Interviewer: What surface does the binder cover on this target, a GyrI-like small molecule binding domain-containing protein from Bacillales?

Designer: A helical patch that mixes aromatic, polar and charged side chains, together with the loop at the target's C-terminus, which has acidic residues and a hydrophobic tip.

Interviewer: The target sequence is: MEIVIETILNIEGNRGLRRGTFHVLDREFKKNPTFTAAVTAYEWIQSQIRESGFRQTVIEKVTWNENNDITEDVKQIRPIIKDDLPF

The starting design, a 94-residue minibinder, is: SLRAKRRFALSEVWQAAQTGSREGLDEIKDTLKRYNENLPNIRKLIKDVELVKEEGYDPSLSEEEQRAYMKQLMMILFQRLFLIFNEEERALAQ

How do they meet, and how are substitutions judged?

Designer: Binder helix 1 lies against target K31 and F35, helix 3 meets target L85 and F87, and helix 4 touches both the helical patch and the loop. All structures and outcomes here are computed, with no laboratory measurement behind them. Each candidate is built on the best design so far, the reference, and compared with it.

Interviewer: Would L10Y with Q15H leave the binder holding the target any differently from the starting design?

Designer: Yes, far more weakly, the prediction says. In binder helix 1, L10 rests against target F35, while Q15 only grazes target K31 and N32. The candidate cannot be placed reliably on the target. A bulkier, more polar tyrosine may fit poorly beside F35, but the two substitutions cannot be separated. The starting design remains the reference.

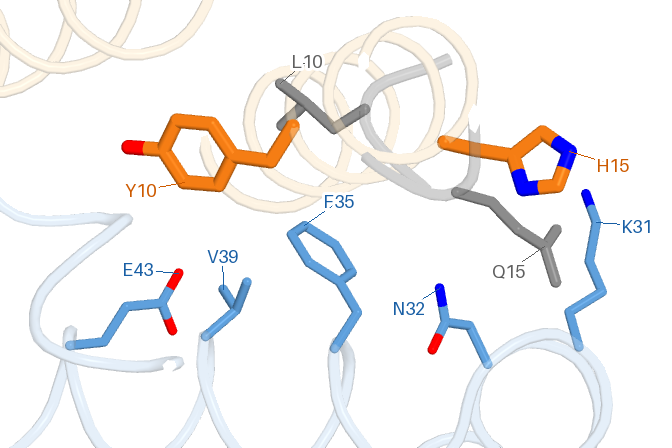
Binder substitutions L10Y and Q15H near target K31, N32 and F35, with old side chains in gray, new ones in orange and target residues in blue. In every panel, a dashed line is a polar contact in that particular model; the text counts only contacts that most of the models share.

Interviewer: Would S11M tighten or loosen the grip on the target?

Designer: Tighten it, as modelled. Binder S11, in helix 1, touches only target F35. Methionine keeps that contact and reaches target K31 and N32 too, so its long, flexible side chain probably fills space that serine leaves empty. Elsewhere, binder I76 picks up target D84, and binder Q79 picks up target I80. This candidate becomes the reference.

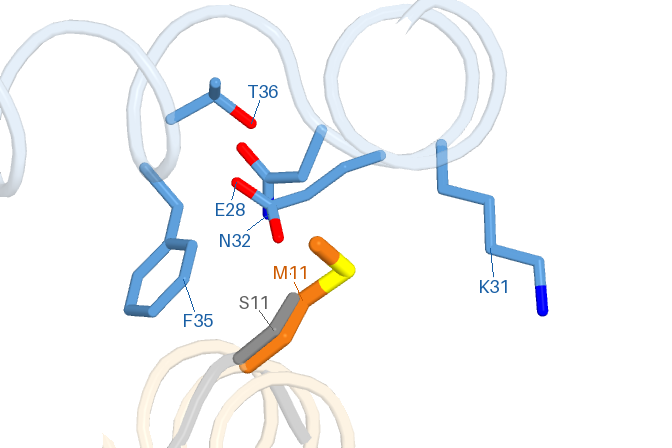
Binder substitution S11M with target K31, N32 and F35.

Interviewer: Any binding benefit from M11F with V52R?

Designer: None. The pair is a large predicted liability, and no dependable bound arrangement emerges. A rigid ring may not fit where binder M11 lies among target K31, N32 and F35. In helix 3, binder V52 contacts target L85 and F87, a greasy setting for a charged arginine. Either substitution could be responsible, and neither is kept.

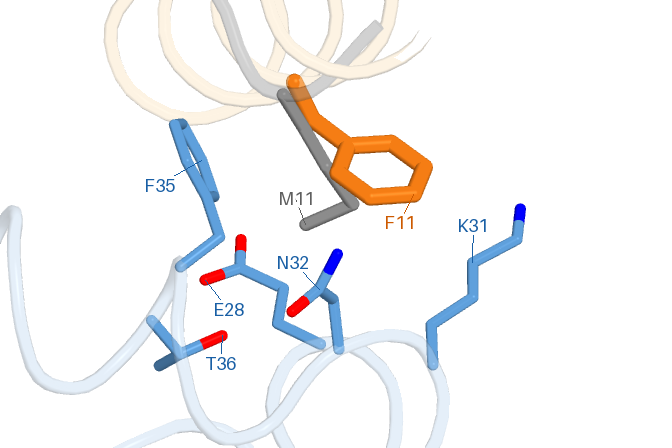
Binder substitution M11F with target K31, N32 and F35.

Interviewer: Is the M11W candidate a stronger or weaker binder than the reference?

Designer: Much weaker, by prediction. Methionine's contacts with target K31, N32 and F35 give way to a complex too uncertain to describe. Since methionine improves on serine but tryptophan does badly, I infer that the site accepts a slender chain and lacks room for a broad ring. M11 stays.

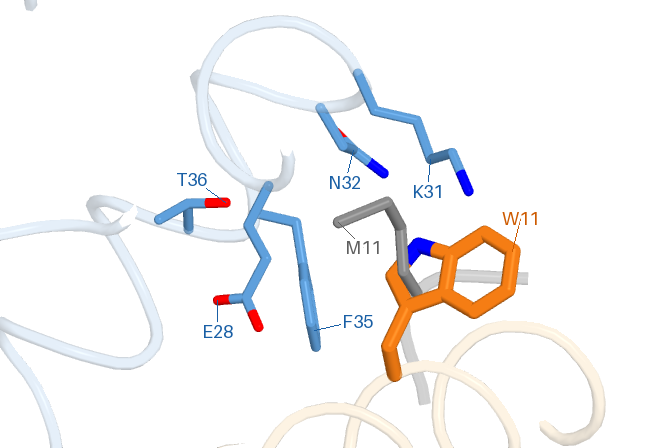
Binder substitution M11W with target K31, N32 and F35.

Interviewer: Does L83V enhance binding to the target?

Designer: No, computed binding is essentially unaltered. Binder L83, in helix 4, leans on target P79, and the shorter valine does too. Leucine's extra reach seems to add little here. The reference keeps L83.

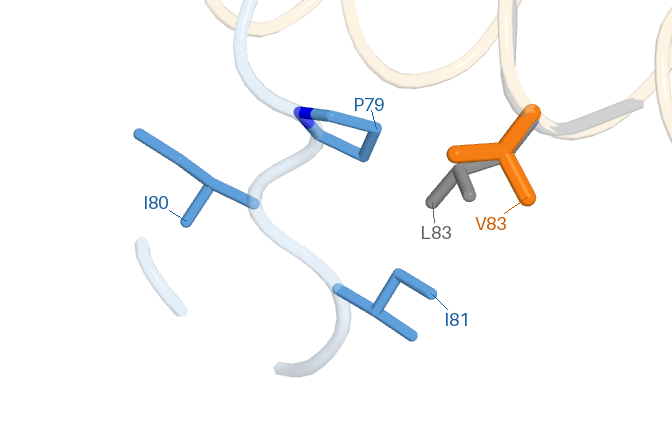
Binder substitution L83V with target P79, I80 and I81.

Interviewer: What consequence do Q15S and R80K together have for binding?

Designer: Predicted binding becomes stronger. In helix 1, binder Q15 merely brushes target K31 and N32, whereas serine hydrogen-bonds to N32. In helix 4, binder R80 lies against target L85, whereas lysine forms a salt bridge with target D84. Binder R7 also gains packing against target E28 and a hydrogen bond to target T40, and binder D48 meets target L85, though binder Q79 loses target I80. Better matched polar partners plausibly help, but neither substitution can take the credit alone. Both enter the reference.

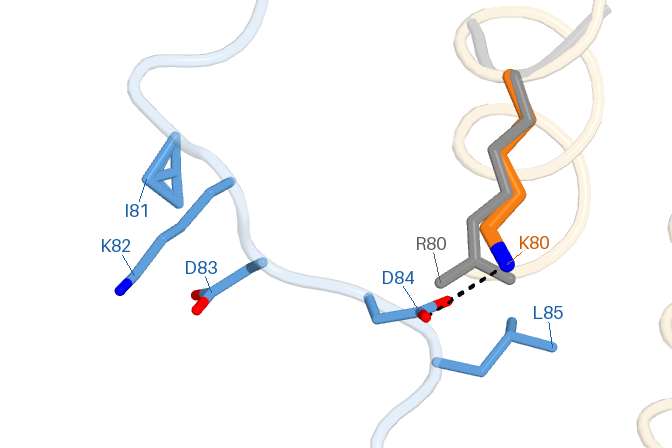
Binder substitution R80K with target D83, D84 and L85.

Interviewer: Would Q72R with N86E make the binder bind any differently?

Designer: Yes, it is expected to bind more strongly. Both positions are in binder helix 4, and neither has a consistent target contact beforehand. R72 still has none, but E86 hydrogen-bonds to target Y42 and forms a salt bridge with target R78. A carboxylate suits that pairing of hydroxyl and positive charge, although this candidate does not isolate its effect. Both are carried forward.

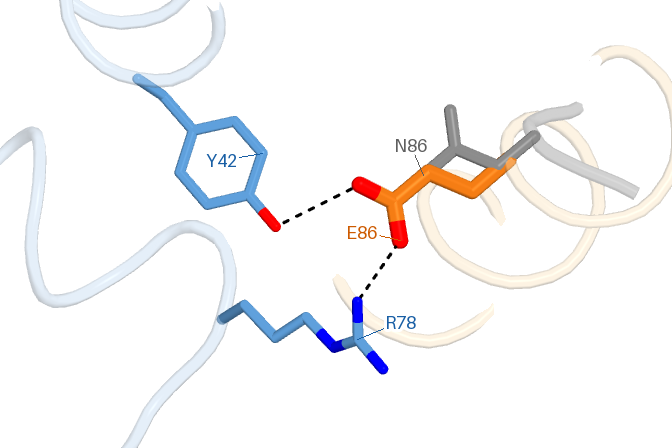
Binder substitution N86E with target Y42 and R78.

Interviewer: Would L10F with E86I tighten or loosen the grip?

Designer: Loosen it greatly, in the prediction, leaving no trustworthy placement. Isoleucine cannot make binder E86's polar links to target Y42 and R78, and phenylalanine adds bulk where binder L10 meets target F35. An aromatic at position 10 again accompanies a large drop, which suggests crowding, but again a second substitution clouds the cause. The reference is unchanged.

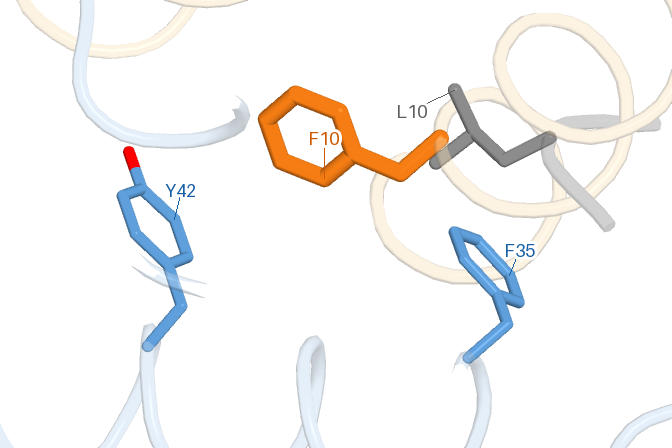
Binder substitution L10F with target F35 and Y42.

Interviewer: Any binding benefit from Y69A?

Designer: No benefit and no harm is predicted. Binder Y69, in helix 4, only skims target P86 and F87, and alanine makes no lasting contact. The ring appears too peripheral to matter much. The reference retains Y69.

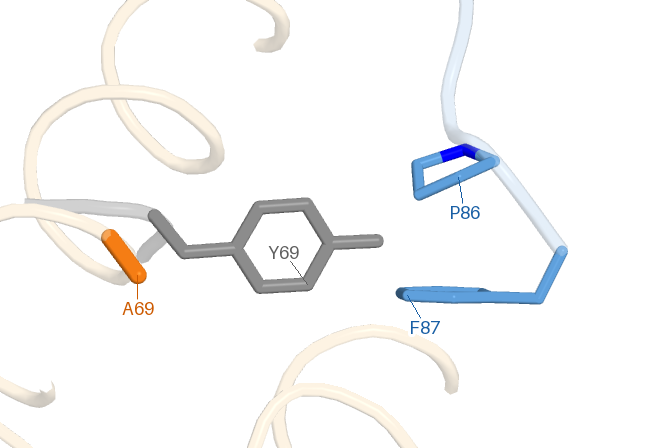
Binder substitution Y69A with target P86 and F87.

Interviewer: Is the candidate with E55K and L83H a stronger or weaker binder than the reference?

Designer: Neither, it is modelled as about on par. Binder position 55, in helix 3, lies against target F87 with either charge, perhaps because the contact uses the side chain's carbon stem. Binder L83 contacts target R78 and K82 in this reference, while histidine hardly reaches R78. Binder R7 also loses a contact with target F35. These losses seem tolerable, but neither substitution is adopted.

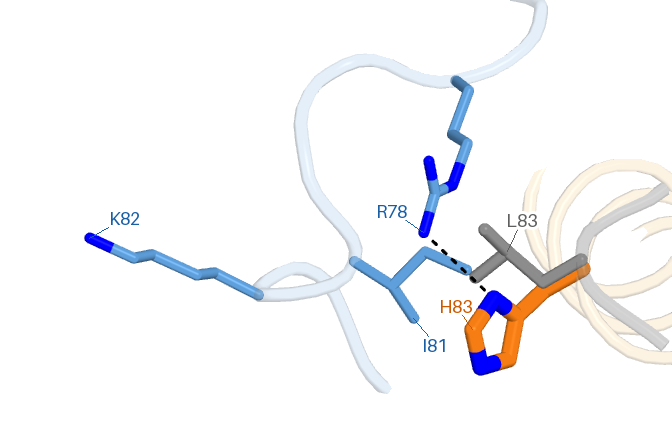
Binder substitution L83H with target R78, I81 and K82.

Interviewer: Does F8W enhance binding to the target?

Designer: Yes, it enhances predicted binding. Binder F8, in helix 1, makes only glancing contact with target K31. Tryptophan spreads across target R27, E28 and K31, whose long side chains offer carbon surface despite their charged tips. The larger ring probably covers that surface better. Binder R7 also gains a hydrogen bond to the backbone of target T36. W8 joins the reference.

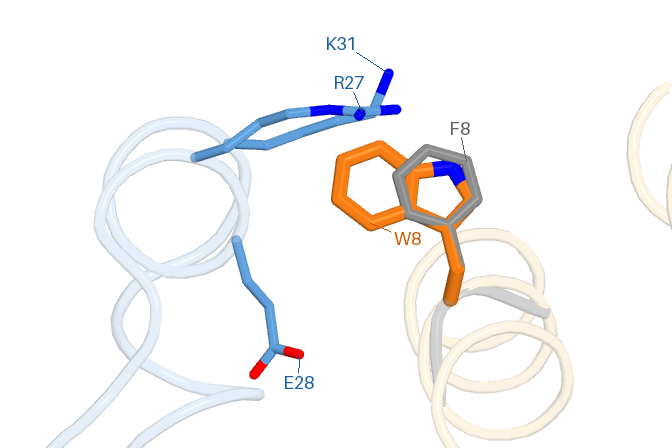
Binder substitution F8W with target R27, E28 and K31.

Interviewer: What consequence do A4E and W8E have for binding?

Designer: Computed binding becomes weaker. Binder position 4, in helix 1, has no stable target contact either way. Binder E8 forms a salt bridge with target K31 but gives up tryptophan's broad packing. Binder R7 loses its hydrogen bonds to target T36 and T40, while binder M75 gains contact with target Q76. The charge pair seems a poor trade for the ring, though A4E may contribute. Both are dropped.

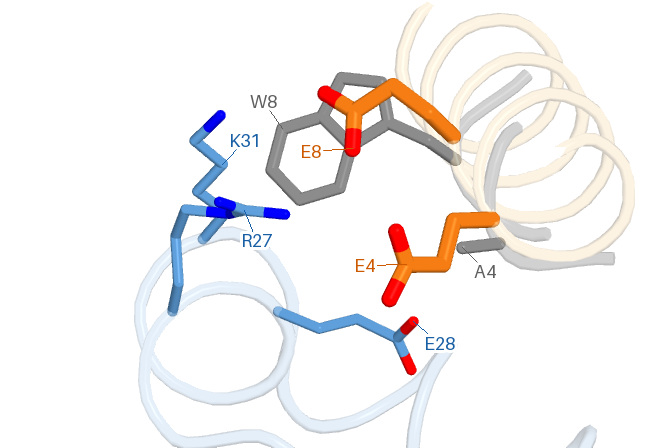
Binder substitutions W8E and A4E with target R27, E28 and K31.

Interviewer: Would W14Q leave the binder holding the target any differently?

Designer: Yes, far more weakly, as predicted. Binder W14, in helix 1, spans target F35, D73 and I77, linking separate helical stretches. With glutamine, the binder's position is too uncertain to read contacts from. A smaller, polar amide presumably cannot replace that wide hydrophobic face. W14 stays.

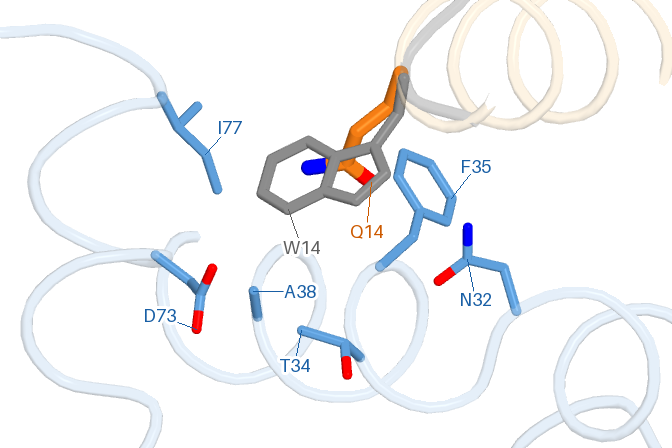
Binder substitution W14Q, laid onto the earlier design's pose, with target F35, D73 and I77.

Interviewer: Would M11Q tighten or loosen the grip?

Designer: Loosen it, by a large predicted margin. Like methionine, binder Q11 lies against target K31, N32 and F35, and it adds a hydrogen bond to the backbone of target E28. Binder E12 gains a salt bridge with target K31 as well. However, binder R7 loses its hydrogen bonds to target T36 and T40, and binder W8 loses target R27. Burying an amide beside F35 may be costly, but the contacts do not fully explain so large a drop. The reference keeps M11.

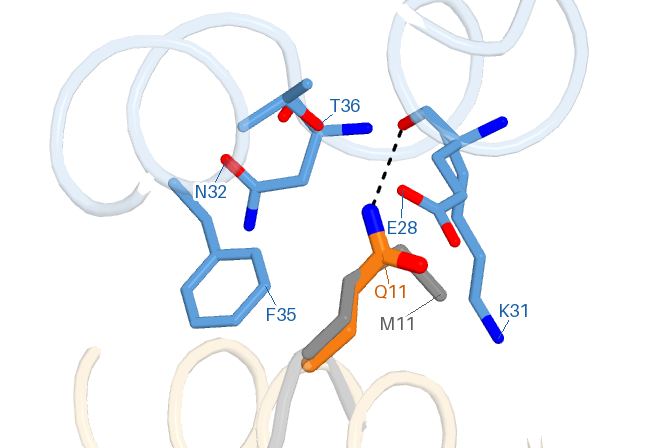
Binder substitution M11Q with target E28, K31, N32 and F35.

Interviewer: Any binding benefit from E86L?

Designer: No benefit, no harm, as computed. Binder E86's hydrogen bond to target Y42 and salt bridge with target R78 disappear, and leucine rests against R78 instead. Nonpolar contact may compensate, or those polar links may be worth less than they look. E86 remains in the reference.

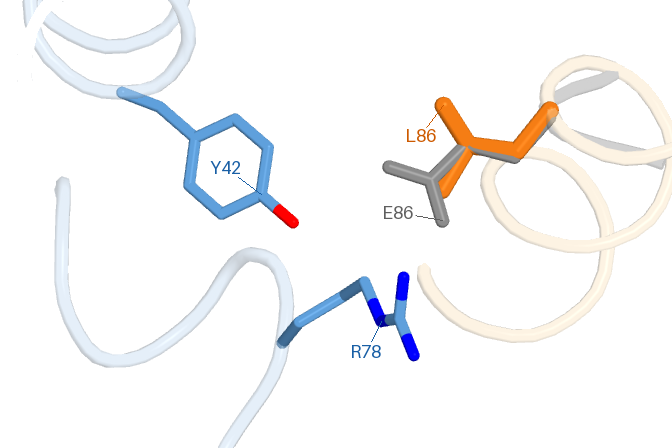
Binder substitution E86L with target Y42 and R78.

Interviewer: Is the candidate with Q79I and E86L a stronger or weaker binder than the reference?

Designer: Far weaker, by prediction. Binder Q79, in helix 4, hydrogen-bonds to the backbone of target Q76 and lies against target P79. Isoleucine cannot make that bond and contacts target I77 instead. Binder L86 lacks glutamate's links to target Y42 and R78 and just grazes target P79. Binder K80 gains packing with target D84, as do binder F82 and L83 with target P79, but binder R7 loses its bond to target T36 and binder W8 loses target E28. Because E86L alone is about neutral, Q79I is implicated, at least in this combination, probably through the lost backbone bond. Neither is kept.

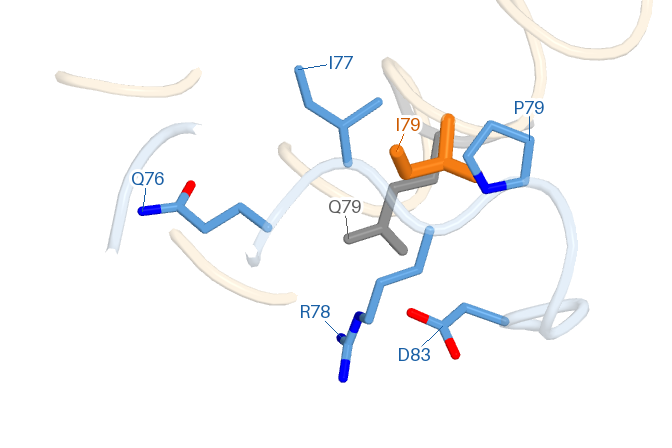
Binder substitution Q79I with target Q76, I77 and P79.

Interviewer: Which design ranks highest overall?

Designer: The one carrying F8W, S11M, Q15S, Q72R, R80K and N86E. It is predicted to bind far better than the start, with a confidently modelled interface. Its sequence is: SLRAKRRWALMEVWSAAQTGSREGLDEIKDTLKRYNENLPNIRKLIKDVELVKEEGYDPSLSEEEQRAYMKRLMMILFQKLFLIFEEEERALAQ

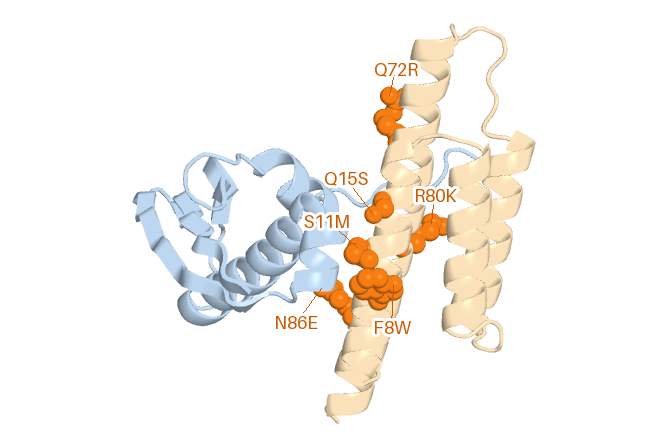
The whole final complex, with the target in pale blue, the binder in pale orange and side chains that differ from the start as orange spheres.

Interviewer: So what does this target want from a binder?

Designer: The predictions favor hydrophobic cover around target F35, supplied by binder L10, M11, W14 and F78, with binder F82 against target Y42 and I77. Single substitutions give the clearest guidance: a flexible, nonpolar chain at binder position 11 and broad aromatic rings at 8 and 14. At the target's tail, L85 to F87, binder L51, V52, L73 and I76 provide further nonpolar contact, though none is tested alone.

Around these patches, the favored design has matched polar partners: binder R7 with target E28, T36, T40 and E43, binder S15 with target N32, binder K80 with target D84, and binder Q79 with the backbone of target Q76. Binder positions 55, 69 and 83 tolerate the substitutions tried, and 86 accepts glutamate or leucine.

The predictions argue against tryptophan or glutamine at binder position 11 and glutamine at 14. With less certainty, since the evidence comes from paired substitutions, they also disfavor isoleucine at 79, aromatics at 10, phenylalanine at 11, arginine at 52 and glutamate at 8.